# Mutating a nanobody against a MerR family regulator

The target was a MerR family DNA-binding transcriptional regulator from Lactobacillus delbrueckii.

Target sequence: MNEELIKTGDFAKMCAVTKKALYVYEAKGLLKPAVVKDNGYRYYRLEQVDQVATIRHWAAACRRLGTFSP

Starting nanobody, numbered sequentially along the chain: QVQLVESGGGSVQAGGSLRLSCAASGYISSRSSFAWFRQAPGKGDERVAVIFISVGETNYADSVKGRFTISQDNAKNTVYLQMNSLKPEDTALYYCASLQLLSISSAQINWGQGTQVTVSS

The predicted pose of the binder on its target:
């Protein structure tokens, strides 16, 4: 049912993060787009909102403990 | 309150394998994530692997990609770290942590005590 593809810019707004944050998450292997089309455009699915929230909470916890960011 | 107990650490020769377990007690929701961290003497902590329980997605530090695998057994509330092709550089205290997402703005994190892994040449 959540098969709709959401472009990176729209997904960033939904998650209250920047597009740069999403690119950083992908580069670090923390969150990958659901689809990367042949033209290089990245798309996410709605259920990935929880993953962004989880990454942000891991990062906050790591900062409090002095560990590397996830 | 969730408690985490790691097991499976020990000593092994380079090239060897070990499997770590992280057993969780208490309630673990589908909105949970588990991670393995390691700390070597004189170094900051390194996030080794993460799993997002609901979707099963995983993530690895570059230093362990292709060698380590995080997995879950939801029936036993247990997360594993399979470590293959071990190197002396992998020597560290390995500990797991759980993150339970309560809302977009709120999460509960629990930390294990750790299990030592020592890899000799």
């Amino acid at each position: 049912m959540n098969e709709e593809l959401i472009k990176t810019g729209d997904f960033a707004k939904m998650c209250a993060v920047t597009k740069k944050a999403l690119y950083v998450y992908e580069a670090k292997g923390l969150l990958k787009p659901a689809v990367v089309k042949d033209n290089g455009y990245r798309y996410y699915r709605l259920e990935q909102v929880d993953q962004v929230a989880t990454i942000r909470h891991w990062a906050a916890a790591c900062r409090r403990l002095g560990t590397f960011s996830p | 309150q969730v408690q985490l107990v790691e097991s499976g650490g020990g000593s092994v020769q380079a090239g060897g394998s070990l499997r770590l377990s992280c057993a969780a007690s208490g309630y673990i929701s589908s909105r949970s994530s588990f991670a393995w961290f390691r700390q070597a003497p004189g170094k900051g902590d390194e996030r080794v692997a993460v799993i997002f329980i609901s979707v099963g997605e995983t993530n690895y530090a570059d230093s362990v990609k292709g060698r380590f695998t995080i997995s879950q057994d939801n029936a036993k509330n247990t997360v594993y770290l399979q470590m293959n092709s071990l190197k002396p550089e992998d020597t560290a205290l390995y500990y797991c942590a759980s993150l339970q997402l309560l809302s977009i703005s709120s999460a509960q994190i629990n930390w294990g005590q750790g299990t030592q892994v020592t890899v000799s040449s």

All structures and binding effects here were computed rather than measured, so experiments might show something different.

## 1. p.Arg31Gly and p.Ser33Ile

The first variant changed two residues in the nanobody's CDR1 loop. Arg31 formed a salt bridge with target Asp50, while Ser33 lay against target Trp58 and hydrogen-bonded to it.

Computed binding went down sharply, and the starting design remained the parent sequence. The variant could not be placed reliably on the target. Losing either polar contact could have been responsible, as could crowding by isoleucine.

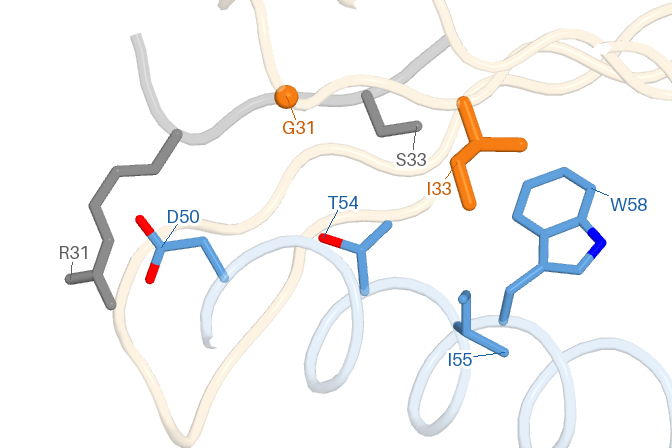
The sites of p.Arg31Gly and p.Ser33Ile, with old side chains in gray, new ones in orange, and target Asp50, Thr54, Ile55 and Trp58 in blue. In every panel, a dashed line is a polar contact in that particular model; the text goes by what most predictions agree on, which may be fewer bonds.

## 2. p.Arg31Lys and p.Ala97Phe

Here Arg31, the partner of target Asp50, became lysine. In CDR3, Ala97, which rested against target Trp58, became phenylalanine.

The pair was predicted to weaken binding and was dropped. No dependable binding arrangement emerged. Lysine kept the charge but may have lacked arginine's reach, or the new ring may have been too large beside Trp58.

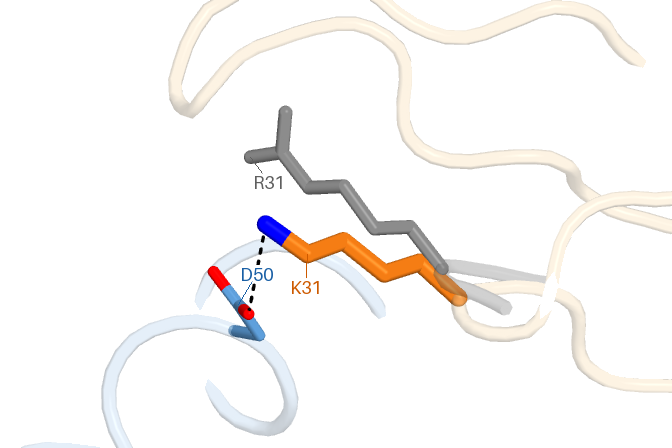
The p.Arg31Lys mutation with target Asp50.

## 3. p.Leu99Tyr

Leu99 in CDR3 packed against target Thr54, His57 and Trp58, and was replaced by tyrosine.

The modelled interaction got much weaker, so leucine stayed. The predicted complex was too uncertain to supply new contacts, but a long, rigid aromatic side chain plausibly did not fit where leucine had.

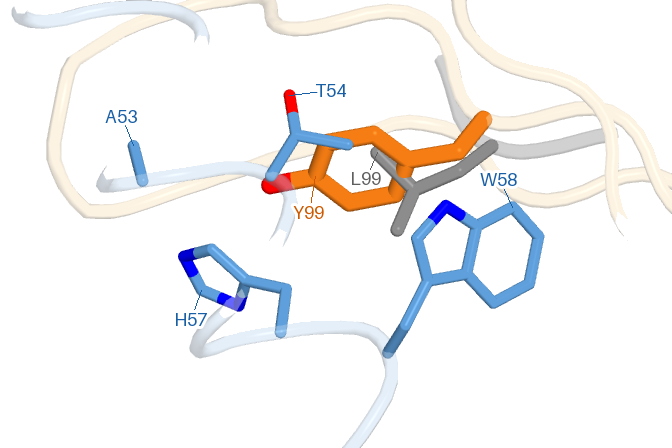
The p.Leu99Tyr mutation with target Ala53, Thr54, His57 and Trp58.

## 4. p.Ser33Val and p.Ser105His

Valine replaced Ser33, the hydrogen-bond partner of target Trp58. Histidine replaced Ser105, a CDR3 residue that only grazed target His57.

This variant was inferior by the score and was discarded. Its position on the target was unresolved. Valine has no hydroxyl to preserve the bond to Trp58, although the histidine could also have contributed.

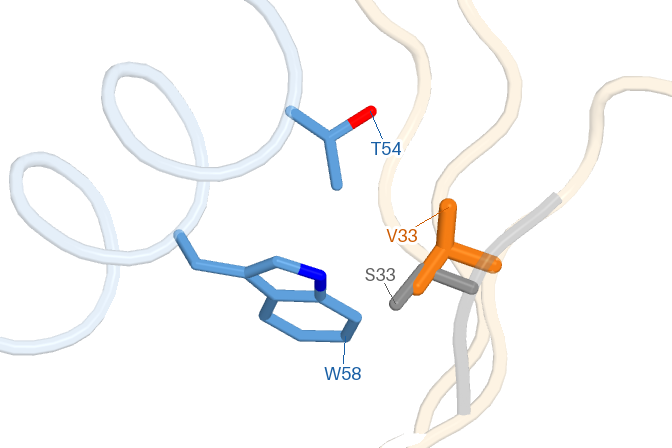
The p.Ser33Val mutation with target Thr54 and Trp58.

## 5. p.Ile104Tyr and p.Ser106Thr

Both mutations lay in CDR3. Ile104 touched target Val49 and hydrogen-bonded through its backbone to target His57, which Ser106 only brushed.

Computed binding went up, and this variant became the parent sequence. Tyr104 kept the backbone bond and packed against target Cys15, Val49, Ala53 and Arg56. It also hydrogen-bonded to Arg56 and the backbone of Cys15. Elsewhere, the nanobody's framework residue Phe37 gained contact with target Thr67.

Thr106 still made little contact, so tyrosine, which combines a broad ring with a polar tip, was the likelier contributor. The two mutations were not tested separately, however.

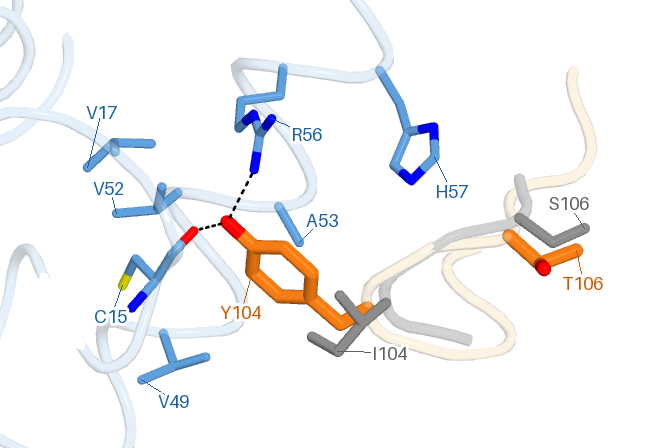
The p.Ile104Tyr and p.Ser106Thr mutations with target Cys15, Val49, Ala53, Arg56 and His57.

## 6. p.Tyr104Pro

Proline next replaced Tyr104, which engaged target Cys15, Val49, Ala53, Arg56 and His57.

The mutation was predicted to weaken binding, and tyrosine was retained. Pro104 made only marginal contact with target Ala53 and His57. Proline lacks the aromatic ring, the hydroxyl and a backbone amide hydrogen, which probably explained the loss of both packing and hydrogen bonds.

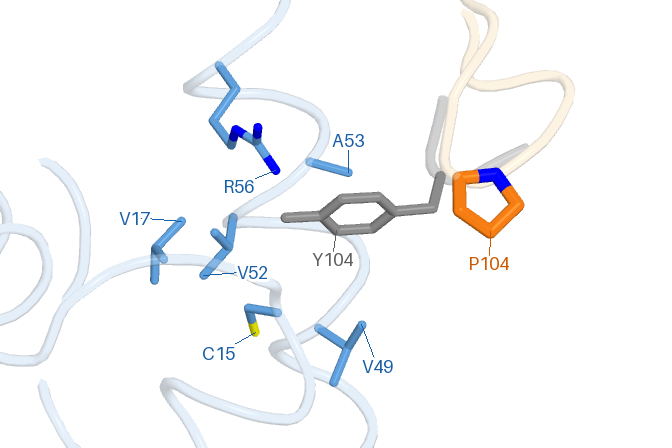
The p.Tyr104Pro mutation with target Cys15, Val49, Ala53 and Arg56.

## 7. p.Ser33Tyr

This variant changed only Ser33, exchanging its small side chain, hydrogen-bonded to target Trp58, for tyrosine.

It was far inferior by the score and was set aside. No reliable complex was obtained. Tyrosine also has a hydroxyl, but carries it much farther from the backbone, so the result suggested that size and geometry mattered here.

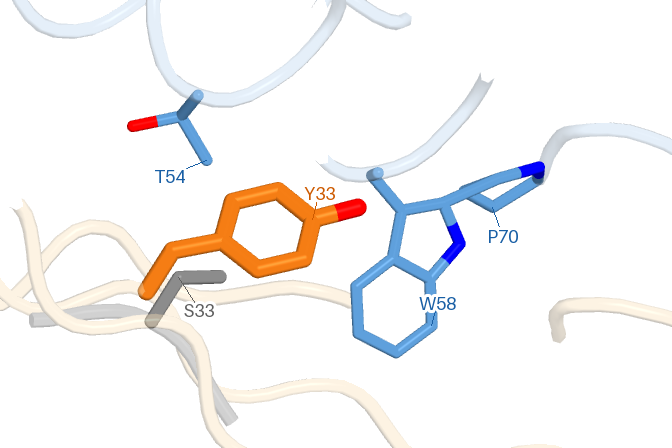
The p.Ser33Tyr mutation with target Thr54, Trp58 and Pro70.

## 8. p.Leu101Ile and p.Ser105Leu

In CDR3, Leu101 lay against target Asp50 and Ala53, and Ser105 skimmed target His57. They became isoleucine and leucine, respectively.

Together they made the modelled interaction much weaker, and neither was kept. The new contacts could not be established. Isoleucine branches closer to the backbone and may have disturbed the loop, or the larger residue at 105 may have done so.

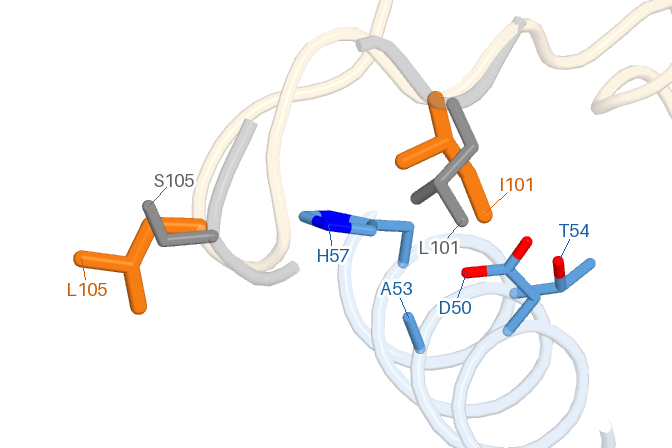
The p.Leu101Ile and p.Ser105Leu mutations with target Asp50, Ala53, Thr54 and His57.

## 9. p.Leu99Asn and p.Ile109Trp

In the parent sequence, Leu99 packed against target His57 and Trp58. Ile109, also in CDR3, lightly touched target His57, Ala61 and Arg64.

With asparagine and tryptophan in their places, computed binding went down steeply, and the parent sequence stood. The variant had no trustworthy placement. A polar amide may have been a poor partner for the target's rings, and tryptophan may have added too much bulk.

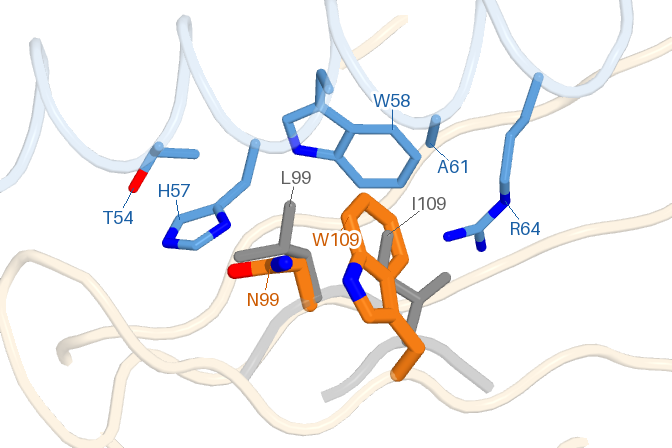
The p.Leu99Asn and p.Ile109Trp mutations with target His57, Trp58, Ala61 and Arg64.

## 10. p.Val55Lys and p.Tyr104Phe

Val55 in CDR2, which scarcely reached target Gln51, became lysine. Tyr104, hydrogen-bonded to target Cys15 and Arg56, became phenylalanine.

The modelled interaction got weaker, so both mutations were rejected. Lys55 formed a salt bridge with target Glu47. Phe104 still packed against target Cys15, Val49 and Ala53 and kept its backbone bond to His57, but the hydrogen bonds to Cys15 and Arg56 disappeared. This suggested that the tyrosine hydroxyl mattered, although lysine may have carried a cost of its own.

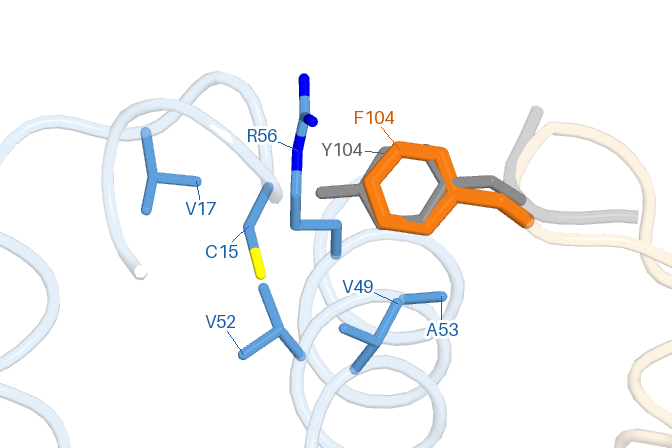
The p.Tyr104Phe mutation with target Cys15, Val49, Ala53 and Arg56.

## 11. p.Ser98Arg

Arginine replaced Ser98, a CDR3 residue in only glancing contact with target Trp58.

Computed binding was essentially unchanged, and the parent sequence kept serine. Arg98 made the same faint contact. Its side chain probably pointed away from the interface, where added length and charge mattered little.

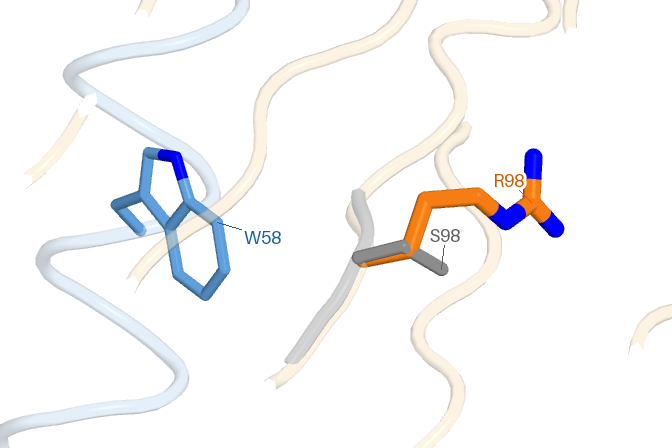
The p.Ser98Arg mutation with target Trp58.

## 12. p.Glu57Ile and p.Thr106Ser

The nanobody's Glu57, in CDR2, hardly touched target Gln51 and became isoleucine. Thr106, at the fringe of target His57, reverted to serine.

This combination was predicted to strengthen binding and became the parent sequence. Ile57 packed against target Leu30, Ser106 made a backbone hydrogen bond to target His57, and nanobody Phe52 gained contact with target Trp58. A hydrophobic side chain plausibly suited Leu30 better than a charged one, though the reversion may have shared in the gain.

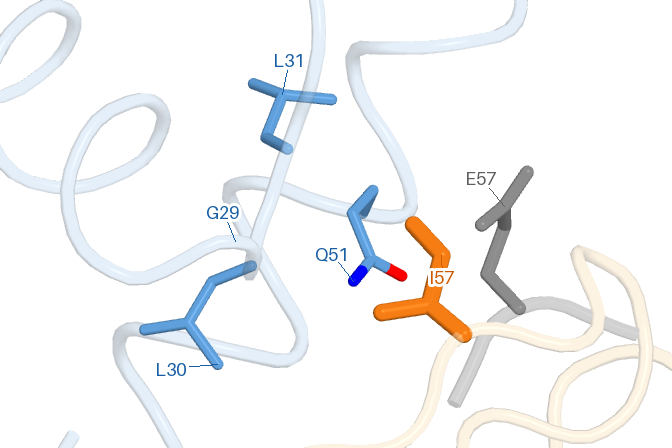
The p.Glu57Ile mutation with target Gly29, Leu30, Leu31 and Gln51.

## 13. p.Ser33His and p.Tyr104Trp

Two hydrogen-bonding residues were enlarged. Ser33 engaged target Trp58, while Tyr104 bonded to target Cys15, Arg56 and His57 and packed against Cys15, Val49 and Ala53.

By the score, the variant was greatly inferior, and it was not carried forward. Its binding geometry remained uncertain. The result matched the other replacements of Ser33, so it revealed little about tryptophan at 104 alone.

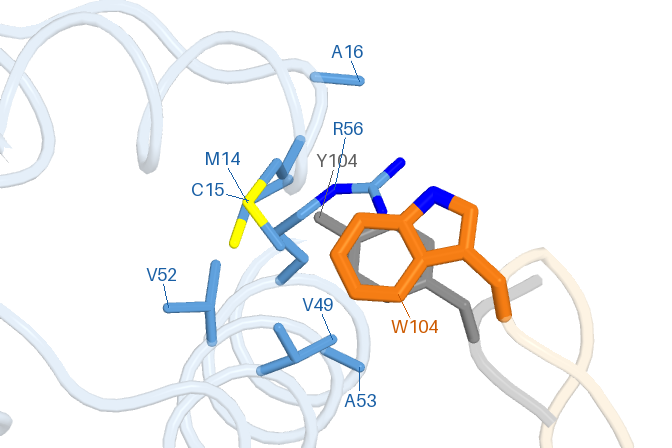
The p.Tyr104Trp mutation with target Met14, Cys15, Val49, Ala53 and Arg56.

## 14. p.Phe34Trp

Phe34 in CDR1 had minimal contact with target Trp58 and was changed to tryptophan.

The modelled interaction got stronger, and the mutation joined the parent sequence. Trp34 touched the target just as lightly, so its contacts did not explain the gain. The larger ring may have acted within the nanobody, helping to position its neighbors Ser33 and Ala35.

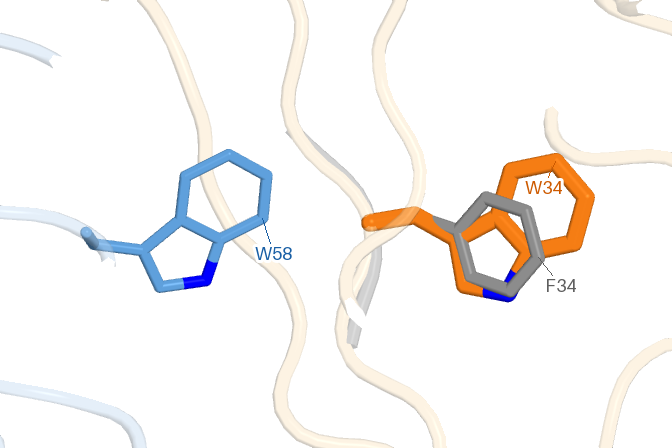
The p.Phe34Trp mutation with target Trp58.

## 15. p.Trp34Phe and p.Phe52Tyr

Trp34, on the edge of target Trp58, reverted to phenylalanine. Phe52 in CDR2, which packed against target Leu30, Gln51, Thr54, Ile55 and Trp58, became tyrosine.

Computed binding went down, leaving Trp34 and Phe52 in place. Tyr52 kept the same partners, and Phe34 remained peripheral. In the framework, Phe37 and Trp111 lost contact with target Leu65, and Arg47 with target Pro70. Undoing p.Phe34Trp could have accounted for the decline, so the effect of Tyr52 stayed unclear.

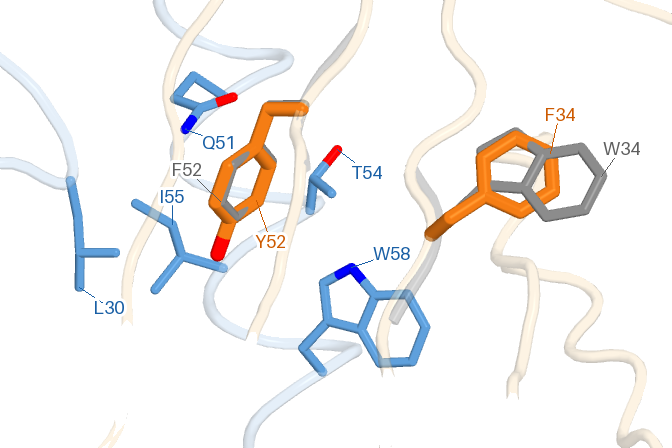
The p.Trp34Phe and p.Phe52Tyr mutations with target Leu30, Gln51, Thr54, Ile55 and Trp58.

## 16. p.Leu99Ser

Leu99, seated against target His57 and Trp58, was shortened to serine.

The change was predicted to weaken binding and was not adopted. Ser99 still met Trp58 but no longer packed against His57. Taken with the tyrosine and asparagine variants, this suggested a preference for a medium-sized hydrophobic side chain.

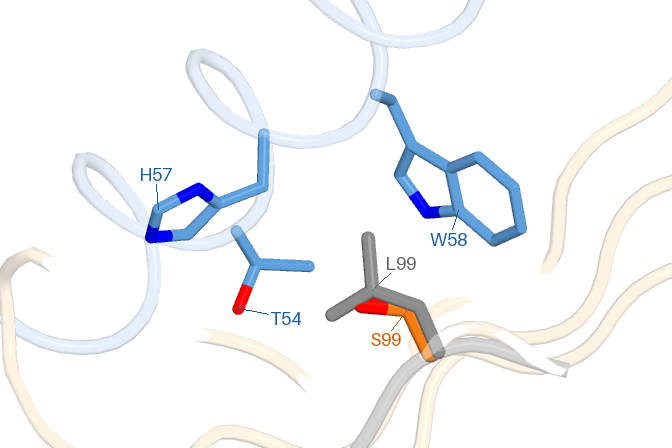
The p.Leu99Ser mutation with target Thr54, His57 and Trp58.

## The final design and what the predictions favored

Variant 14 was the best overall, far superior to the starting nanobody by the score, and its interface was predicted with confidence. It carried p.Phe34Trp, p.Glu57Ile and p.Ile104Tyr, with position 106 back at serine.

Final sequence: QVQLVESGGGSVQAGGSLRLSCAASGYISSRSSWAWFRQAPGKGDERVAVIFISVGITNYADSVKGRFTISQDNAKNTVYLQMNSLKPEDTALYYCASLQLLSYSSAQINWGQGTQVTVSS

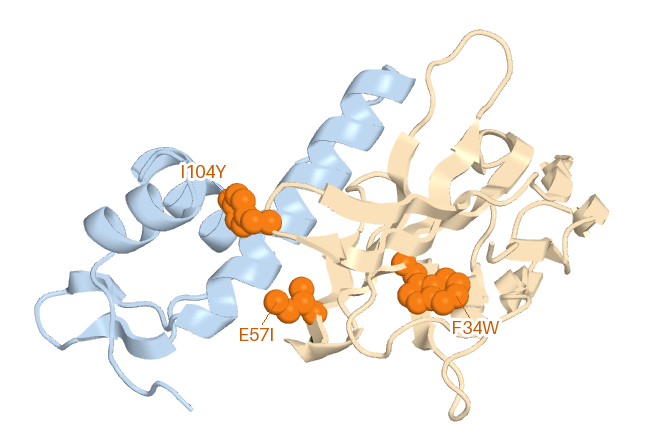
The final complex, with the target in pale blue, the nanobody in pale orange and the side chains that differ from the start as orange spheres.

The predictions favored a binder that surrounded target Trp58, on the helix running through the site. Small residues (Ser33, Ala35 and Ala97) shared that task with larger hydrophobic ones (Phe37, Val50, Phe52 and Leu99). Along the same helix, positively charged Arg31 paired with target Asp50, Leu101 covered target Asp50 and Ala53, and the CDR3 backbone hydrogen-bonded to target His57.

Around this core, the favored designs had tyrosine at 104, offering a ring for packing and a hydroxyl for target Cys15 and Arg56. They also had hydrophobic isoleucine at 57, facing target Leu30, and tryptophan at 34, whose benefit appeared indirect.

The predictions argued against enlarging Ser33, making Leu99 aromatic or polar, and giving up the hydrogen bonds of Tyr104. Changes at nanobody positions 31, 52, 55, 97, 101, 105 and 109 appeared only in pairs that lowered computed binding, so they warranted caution but could not be judged individually.